Scientist: The target is a helix-turn-helix domain-containing protein from Hyphomicrobiales: MSANGSRPVANTVADVLRRVGISRTKFYQEINAGRLKARKIGSKTIVLETDLQAYLDALPPYDGRAE

The starting binder is a nanobody, numbered sequentially along its chain: QVQLQESGGGLVQAGGSLRLSCAASERSSRILSMGWFRQGPGKEREFAAAIRLYSGRTYYADSVKGRFTISRDNDKNTVYLQMNSLKPDDTAVYYCAAAVRVVTSKTATPSNFDYWGQGTQVTVSS

The two are predicted to dock like this:
């Protein structure tokens, strides 16, 4: 039992870019499209780990395009 | 707290095949990539194969490309390494590894992986 979940797992924008391997432009496109949920704490944008996981679970399968 | 357990290692004749498995003790929501590294006698640990768990995209070292195939199960808790056309040079301890980030061909290095298995020995005899 935690302070309602032990360690809160919030990702900064930089964390998401590094971890998911997307550009800042793509990140905000995904936010604006409603596919990725973000939250504000004051002026800071964060992505909860659970919201990040939901986003990743909804991604279409890789179709063989090269990186 | 994430524990990786390899299985499937052993002795096999050159030209043969072997399938390694790596099971995570539980699916960590933070793990985005899993892969296999290997360390031959007197050598540095080297990258063999990796997969991005959500997209399924795979990456291979040149030395194994075309012979090894990494895959994952539907629950993304287990990855497999199918090793075909094995050569004596493939003899090594094979380590499963997991990362909290996606990897590319350039970033599939040991330092970018956060969790490691104990290793399983693969010995290819002539």
């Amino acid at each position: 039992m935690s302070a309602n979940g032990s360690r809160p797992v919030a990702n900064t924008v930089a964390d998401v870019l590094r971890r998911v391997g997307i550009s800042r432009t793509k990140f905000y496109q995904e936010i604006n499209a409603g596919r990725l949920k973000a939250r504000k704490i004051g002026s800071k944008t964060i992505v909860l780990e659970t919201d990040l996981q939901a986003y990743l679970d909804a991604l279409p399968p890789y179709d063989g395009r090269a990186e | 707290q994430v524990q990786l357990q390899e299985s499937g290692g052993g002795l096999v004749q050159a030209g043969g095949s072997l399938r390694l498995s790596c099971a995570a003790s539980e699916r960590s929501s933070r793990i985005l990539s899993m892969g296999w590294f290997r360390q031959g006698p007197g050598k540095e640990r080297e990258f063999a194969a990796a997969i991005r768990l959500y997209s399924g995209r795979t990456y291979y070292a040149d030395s194994v490309k075309g012979r090894f195939t990494i895959s994952r199960d539907n629950d993304k808790n287990t990855v497999y390494l199918q090793m075909n056309s094995l050569k004596p040079d493939d003899t090594a301890v094979y380590y499963c590894a997991a990362a909290v980030r996606v990897v590319t061909s350039k970033t599939a290095t040991p330092s970018n992986f956060d969790y490691w298995g104990q290793g399983t020995q693969v010995t290819v005899s002539s």

Where do they meet?

Colleague: Every structure and effect on binding here comes from computation, not experiment. The nanobody's CDR1 and CDR3 loops gather around the target's helical R19, with CDR1 also reaching E49 on another helix. CDR2 lies against the target's helical L56 and D57 and its loop residue Y62.

Scientist: What does the mutation S29R do in CDR1?

Colleague: Predicted affinity is lower. The serine only grazes the target's E49 and Q53, and with arginine no reliable pose emerges, leaving the cause unclear. The starting design remains the running best.

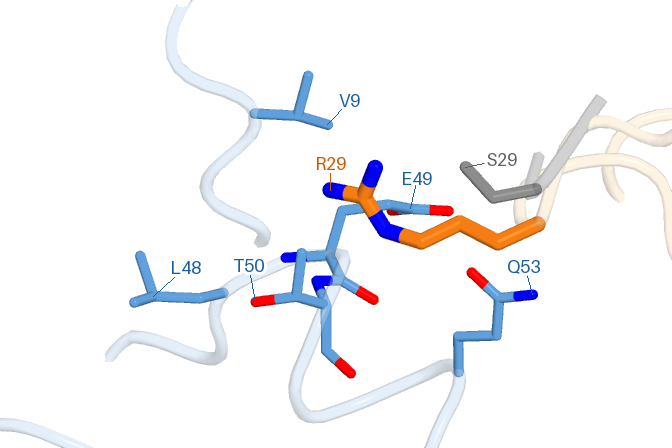
S29R overlaid on the earlier pose near target E49 and Q53, with the old side chain gray, the new one orange and target residues blue. Each close-up shows one of several predicted models, with close polar atoms joined by dashes; the text counts only contacts that most of the models share.

Scientist: How about V100E in CDR3?

Colleague: It is predicted to improve binding. Glutamate keeps valine's backbone hydrogen bond to the target's R19 and adds a salt bridge to its R7. An acidic side chain plausibly suits this arginine-rich patch. V100E becomes the running best.

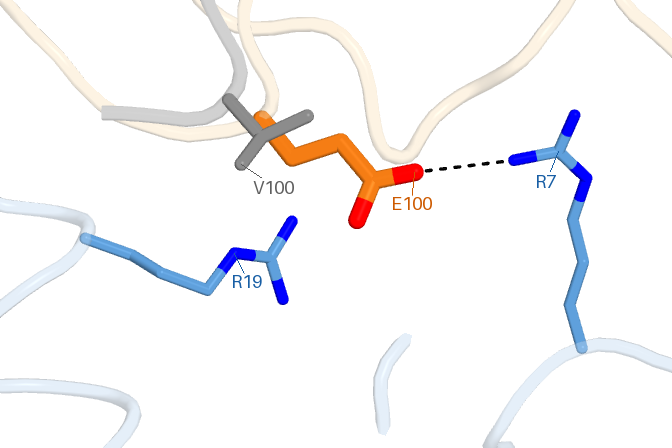
V100E with target R7 and R19.

Scientist: And R30I in CDR1?

Colleague: By the model, that candidate is less likely to bind. Although close to the target's positive R7 and R19, the binder's R30 forms a salt bridge with E49 and a hydrogen bond to the backbone of P8. Isoleucine still touches R7 and E49 and keeps the backbone bond to R19, but it cannot make those polar side-chain interactions, which probably explains the loss.

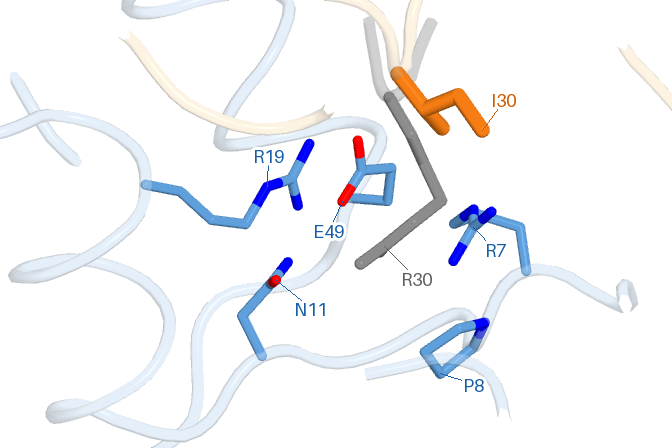
R30I with target R7, P8, R19 and E49.

Scientist: What happens with Y54M in CDR2?

Colleague: Predicted affinity falls. Both side chains rest against the target's L56 and D57, so the contacts alone don't explain it. A flat, rigid ring may cover that helix better than flexible methionine.

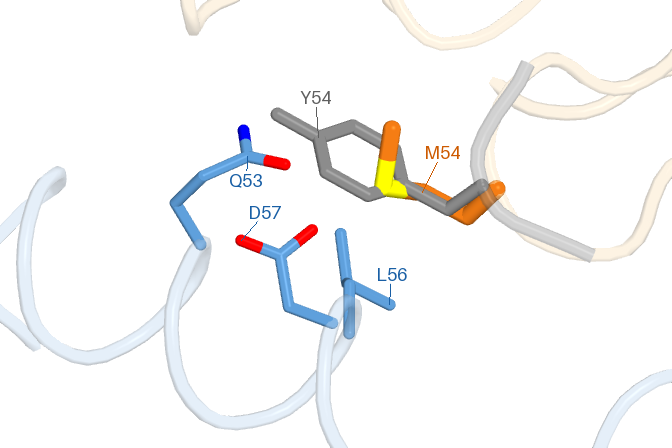
Y54M with target Q53, L56 and D57.

Scientist: What about S29T+R101E+Y115H, spanning CDR1 and CDR3?

Colleague: Together they are predicted to impair binding severely, and the binder has no dependable placement. In the running best, S29 brushes the target's E49 and Q53, R101 lies against its R19, and Y115 hydrogen-bonds to its R7. Reversing the charge at 101 is the most drastic change, but none of the three can be singled out.

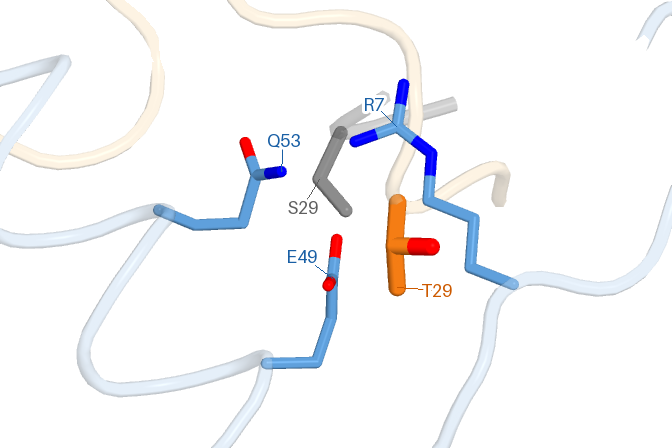
S29T with target R7, E49 and Q53.

Scientist: How does V102D fare in CDR3?

Colleague: Predicted affinity is far lower. Valine nestles against the target's V20 while its backbone pairs with that of R19. With aspartate, no convincing pose remains. Pressing a charge against a hydrophobic side chain is probably costly, even with arginines nearby.

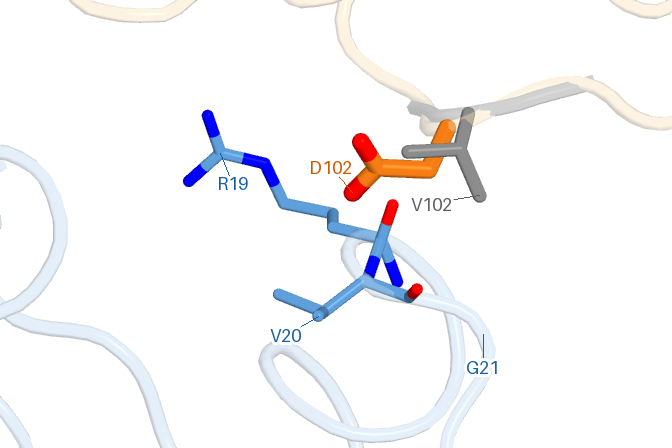
V102D overlaid on the earlier pose, with target R19, V20 and G21.

Scientist: And S28T+S29T+V102D?

Colleague: This candidate is much less likely to bind, by the model, and its placement is uncertain. In CDR1, S28 has no lasting target contact and S29 only a faint one. V102D alone produces a large drop, so it could account for this one, and the threonines do not rescue it.

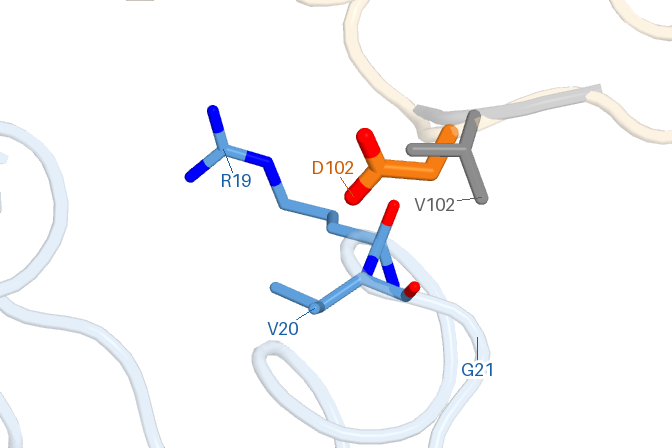
V102D from this candidate overlaid on the earlier pose, with target R19, V20 and G21.

Scientist: What does D114E do in CDR3?

Colleague: Predicted affinity is essentially unchanged. Neither acid makes a persistent contact with the target, so the extra length seems to have nothing to reach. The running best still carries only V100E.

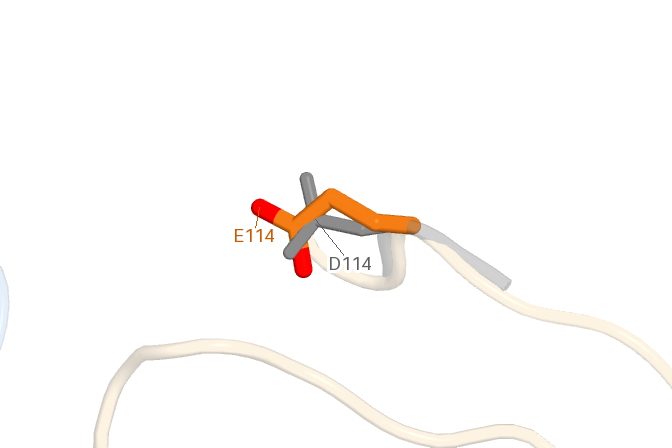
D114E, with no target residue near enough to be drawn.

Scientist: What about R30G in CDR1?

Colleague: It is predicted to impair binding. Glycine preserves the backbone bond to the target's R19 but gives up arginine's contacts with R7, P8 and E49. The pose moves, and the binder's L32 leaves the target's L56. The arginine side chain may therefore help position the loop.

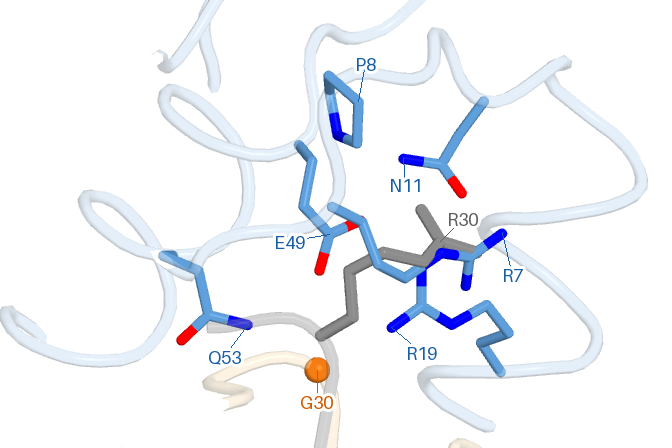
R30G with target R7, P8, R19 and E49.

Scientist: And R30T+L32V+S55A, across CDR1 and CDR2?

Colleague: Predicted affinity drops sharply, with no trustworthy pose. Threonine cannot replace R30's salt bridge to the target's E49, valine shortens a side chain that touches R19 and L56, and alanine replaces a serine that skims P61 and Y62. Losing R30 fits the earlier results, though the three effects cannot be separated.

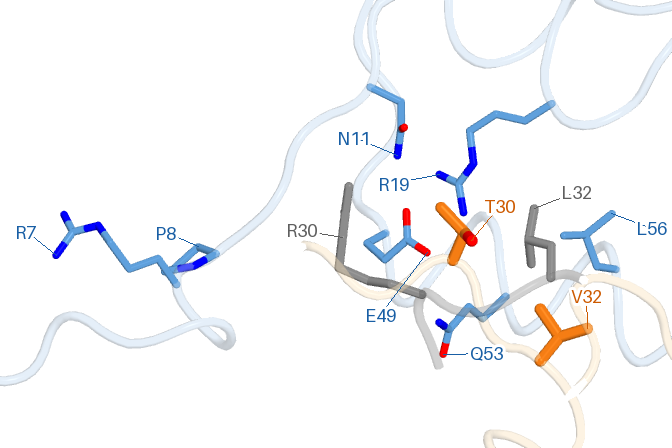
R30T and L32V with target P8, R19, E49 and L56.

Scientist: How about S29G+Y54F+R57T, in the same loops?

Colleague: The model makes this candidate less likely to bind. The pose shifts: G29 gains a backbone hydrogen bond to the target's Q53, and F54 touches Q53 as well as L56 and D57. The binder's L32 also reaches Q53, and its V102 reaches L56. However, T57 loses arginine's contact with the target's Y62. That loss, or the missing tyrosine hydroxyl, may outweigh the gains.

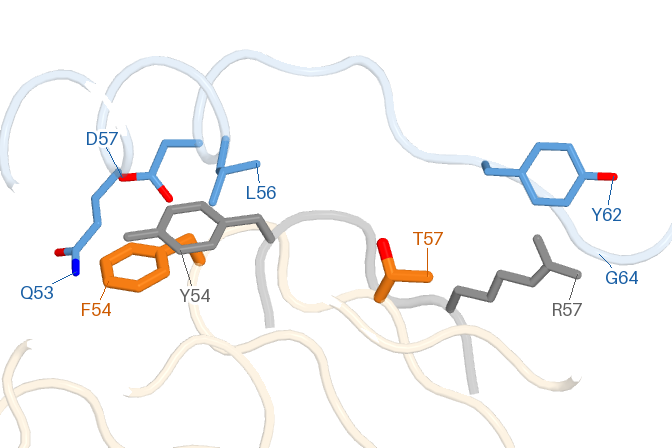
Y54F and R57T with target Q53, L56, D57 and Y62.

Scientist: What does Y115S do in CDR3?

Colleague: Predicted affinity stays about level. Tyrosine hydrogen-bonds to the target's R7, whereas serine makes no stable contact, so that bond appears dispensable. The mutation is not carried forward.

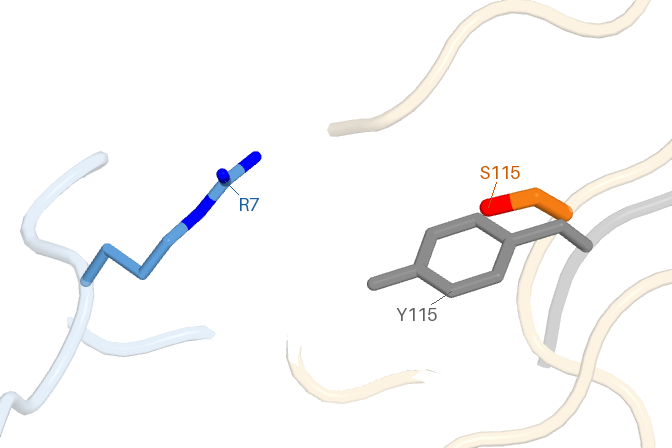
Y115S with target R7.

Scientist: And E100Q, also in CDR3?

Colleague: That is predicted to impair binding. Glutamine has nearly the same shape and retains the backbone bond to the target's R19, but the salt bridge to R7 disappears. Since neutral valine also does worse, the negative charge seems to be what matters. E100 stays.

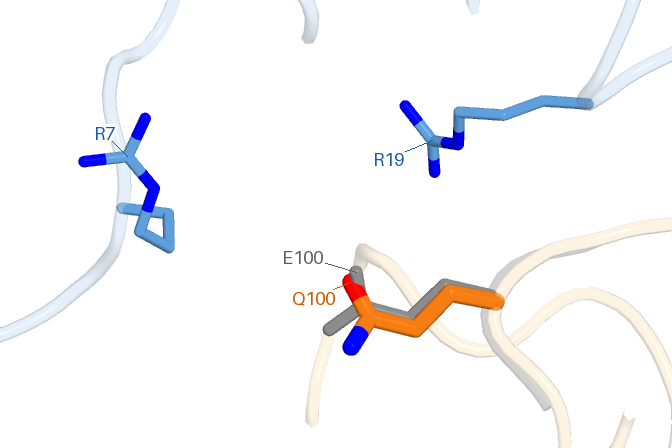
E100Q with target R7 and R19.

Scientist: What about S55D in CDR2?

Colleague: Predicted affinity is higher. Serine has only glancing contact in the running best, whereas aspartate settles against the target's P61 and Y62 and restores the backbone hydrogen bond with Y62 seen in the starting design. The binder's Y54 also reaches L59, although its L32 loses L56. No salt bridge appears, so the benefit may come from better seating of CDR2. The running best is now S55D+V100E.

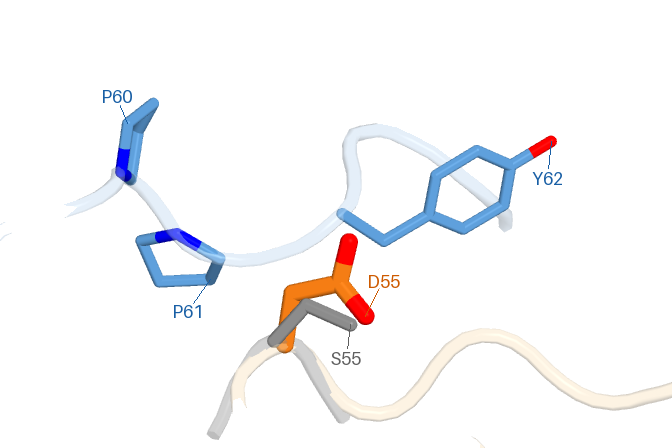
S55D with target P60, P61 and Y62.

Scientist: How does S29R+L32M+R57K fare, across CDR1 and CDR2?

Colleague: It is predicted to improve binding, and all three mutations join the running best. S29 by now touches the target's Q53 and bonds to it through the backbone; arginine keeps both interactions and adds a salt bridge to D57. M32 spans R19 and L56, where leucine reaches only R19, and K57 maintains the contact with Y62.

Elsewhere, the binder's Y54 gains packing and a hydrogen bond with the target's V20, and R101 gains contact with R18. R30 stops packing against E49 but keeps their salt bridge. No single mutation earns the credit. Since S29R alone lowers predicted affinity in the starting design, its effect may depend on the surrounding residues.

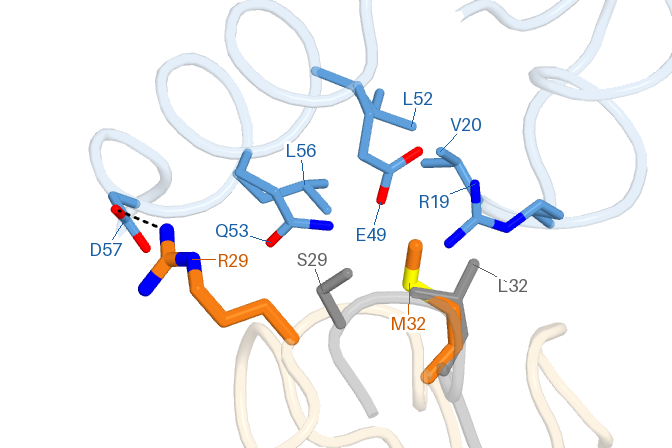
L32M and S29R with target R19, Q53, L56 and D57.

Scientist: And R30E+M32L+K57I, in those same loops?

Colleague: Predicted affinity is much lower, and no pose is credible. Glutamate would put a negative charge where R30 pairs with the target's acidic E49, making repulsion a plausible cause. The mutations also replace the methionine against R19 and L56 and the lysine against Y62, so the blame may be shared.

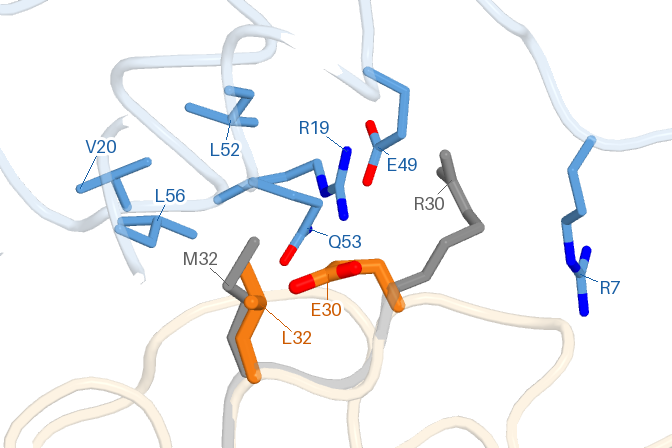
R30E and M32L overlaid on the earlier pose, with target R19, E49 and L56.

Scientist: What about R30N+K57L+R101Y, one in each CDR?

Colleague: By the model, it is far less likely to bind. N30 touches the target's R7 and hydrogen-bonds to R19, but loses P8 and E49. L57 still meets Y62, while Y101 keeps contact with R18 and R19 and adds a hydrogen bond to R18. The pose shifts, giving the binder's R29 a new hydrogen bond to Q53 and its V102 a contact with G21, but breaking E100's backbone bond to R19. The lost anchors at 30 and 100 may outweigh these additions, though no mutation is isolated.

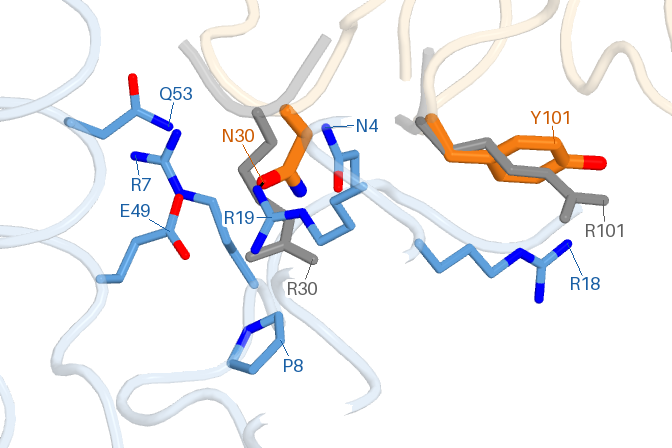
R30N and R101Y with target R7, P8, R18, R19 and E49.

Scientist: Which design comes out best overall?

Colleague: S29R+L32M+S55D+R57K+V100E has much higher predicted affinity than the start, and a confidently modelled interface. Its sequence is: QVQLQESGGGLVQAGGSLRLSCAASERSRRIMSMGWFRQGPGKEREFAAAIRLYDGKTYYADSVKGRFTISRDNDKNTVYLQMNSLKPDDTAVYYCAAAERVVTSKTATPSNFDYWGQGTQVTVSS

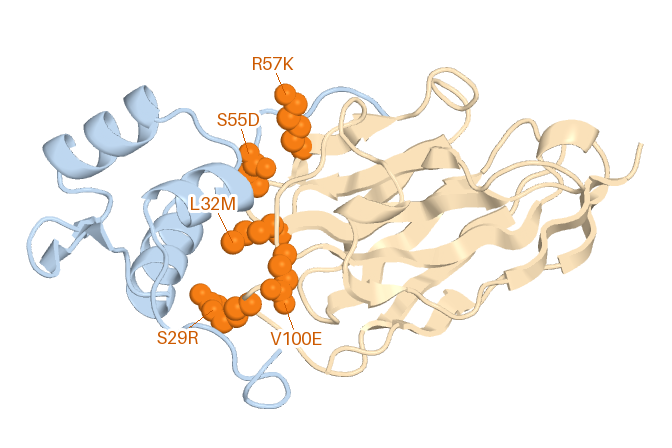
The final complex, with the target pale blue, the binder pale orange and side chains that differ from the start as orange spheres.

Scientist: So what does this target want from a binder?

Colleague: The predictions favor backbone hydrogen bonds from binder positions 30, 100 and 102 to the target's R19. Around that core, they favor arginine at 30 to reach P8 and E49, and hydrophobic valine at 102 against V20. Glutamate is preferred at 100, although its salt bridge to R7 is not among the final design's contacts.

In CDR2, they favor tyrosine at 54 against the target's V20, L56 and L59, and aspartate at 55 beside P61 and Y62. The long side chains of the binder's R29, M32 and K57 are supported as a group, reaching D57, L56 and Y62 respectively. R101 lies against the target's R18 and R19 despite their like charge, but is never changed alone. Positions 114 and 115 tolerate the single substitutions tried.

The predictions argue against replacing R30, neutralizing E100, exchanging Y54 for methionine or putting aspartate at 102. Charge appears useful where it meets a suitable partner, and extra contacts may not compensate for a lost anchor.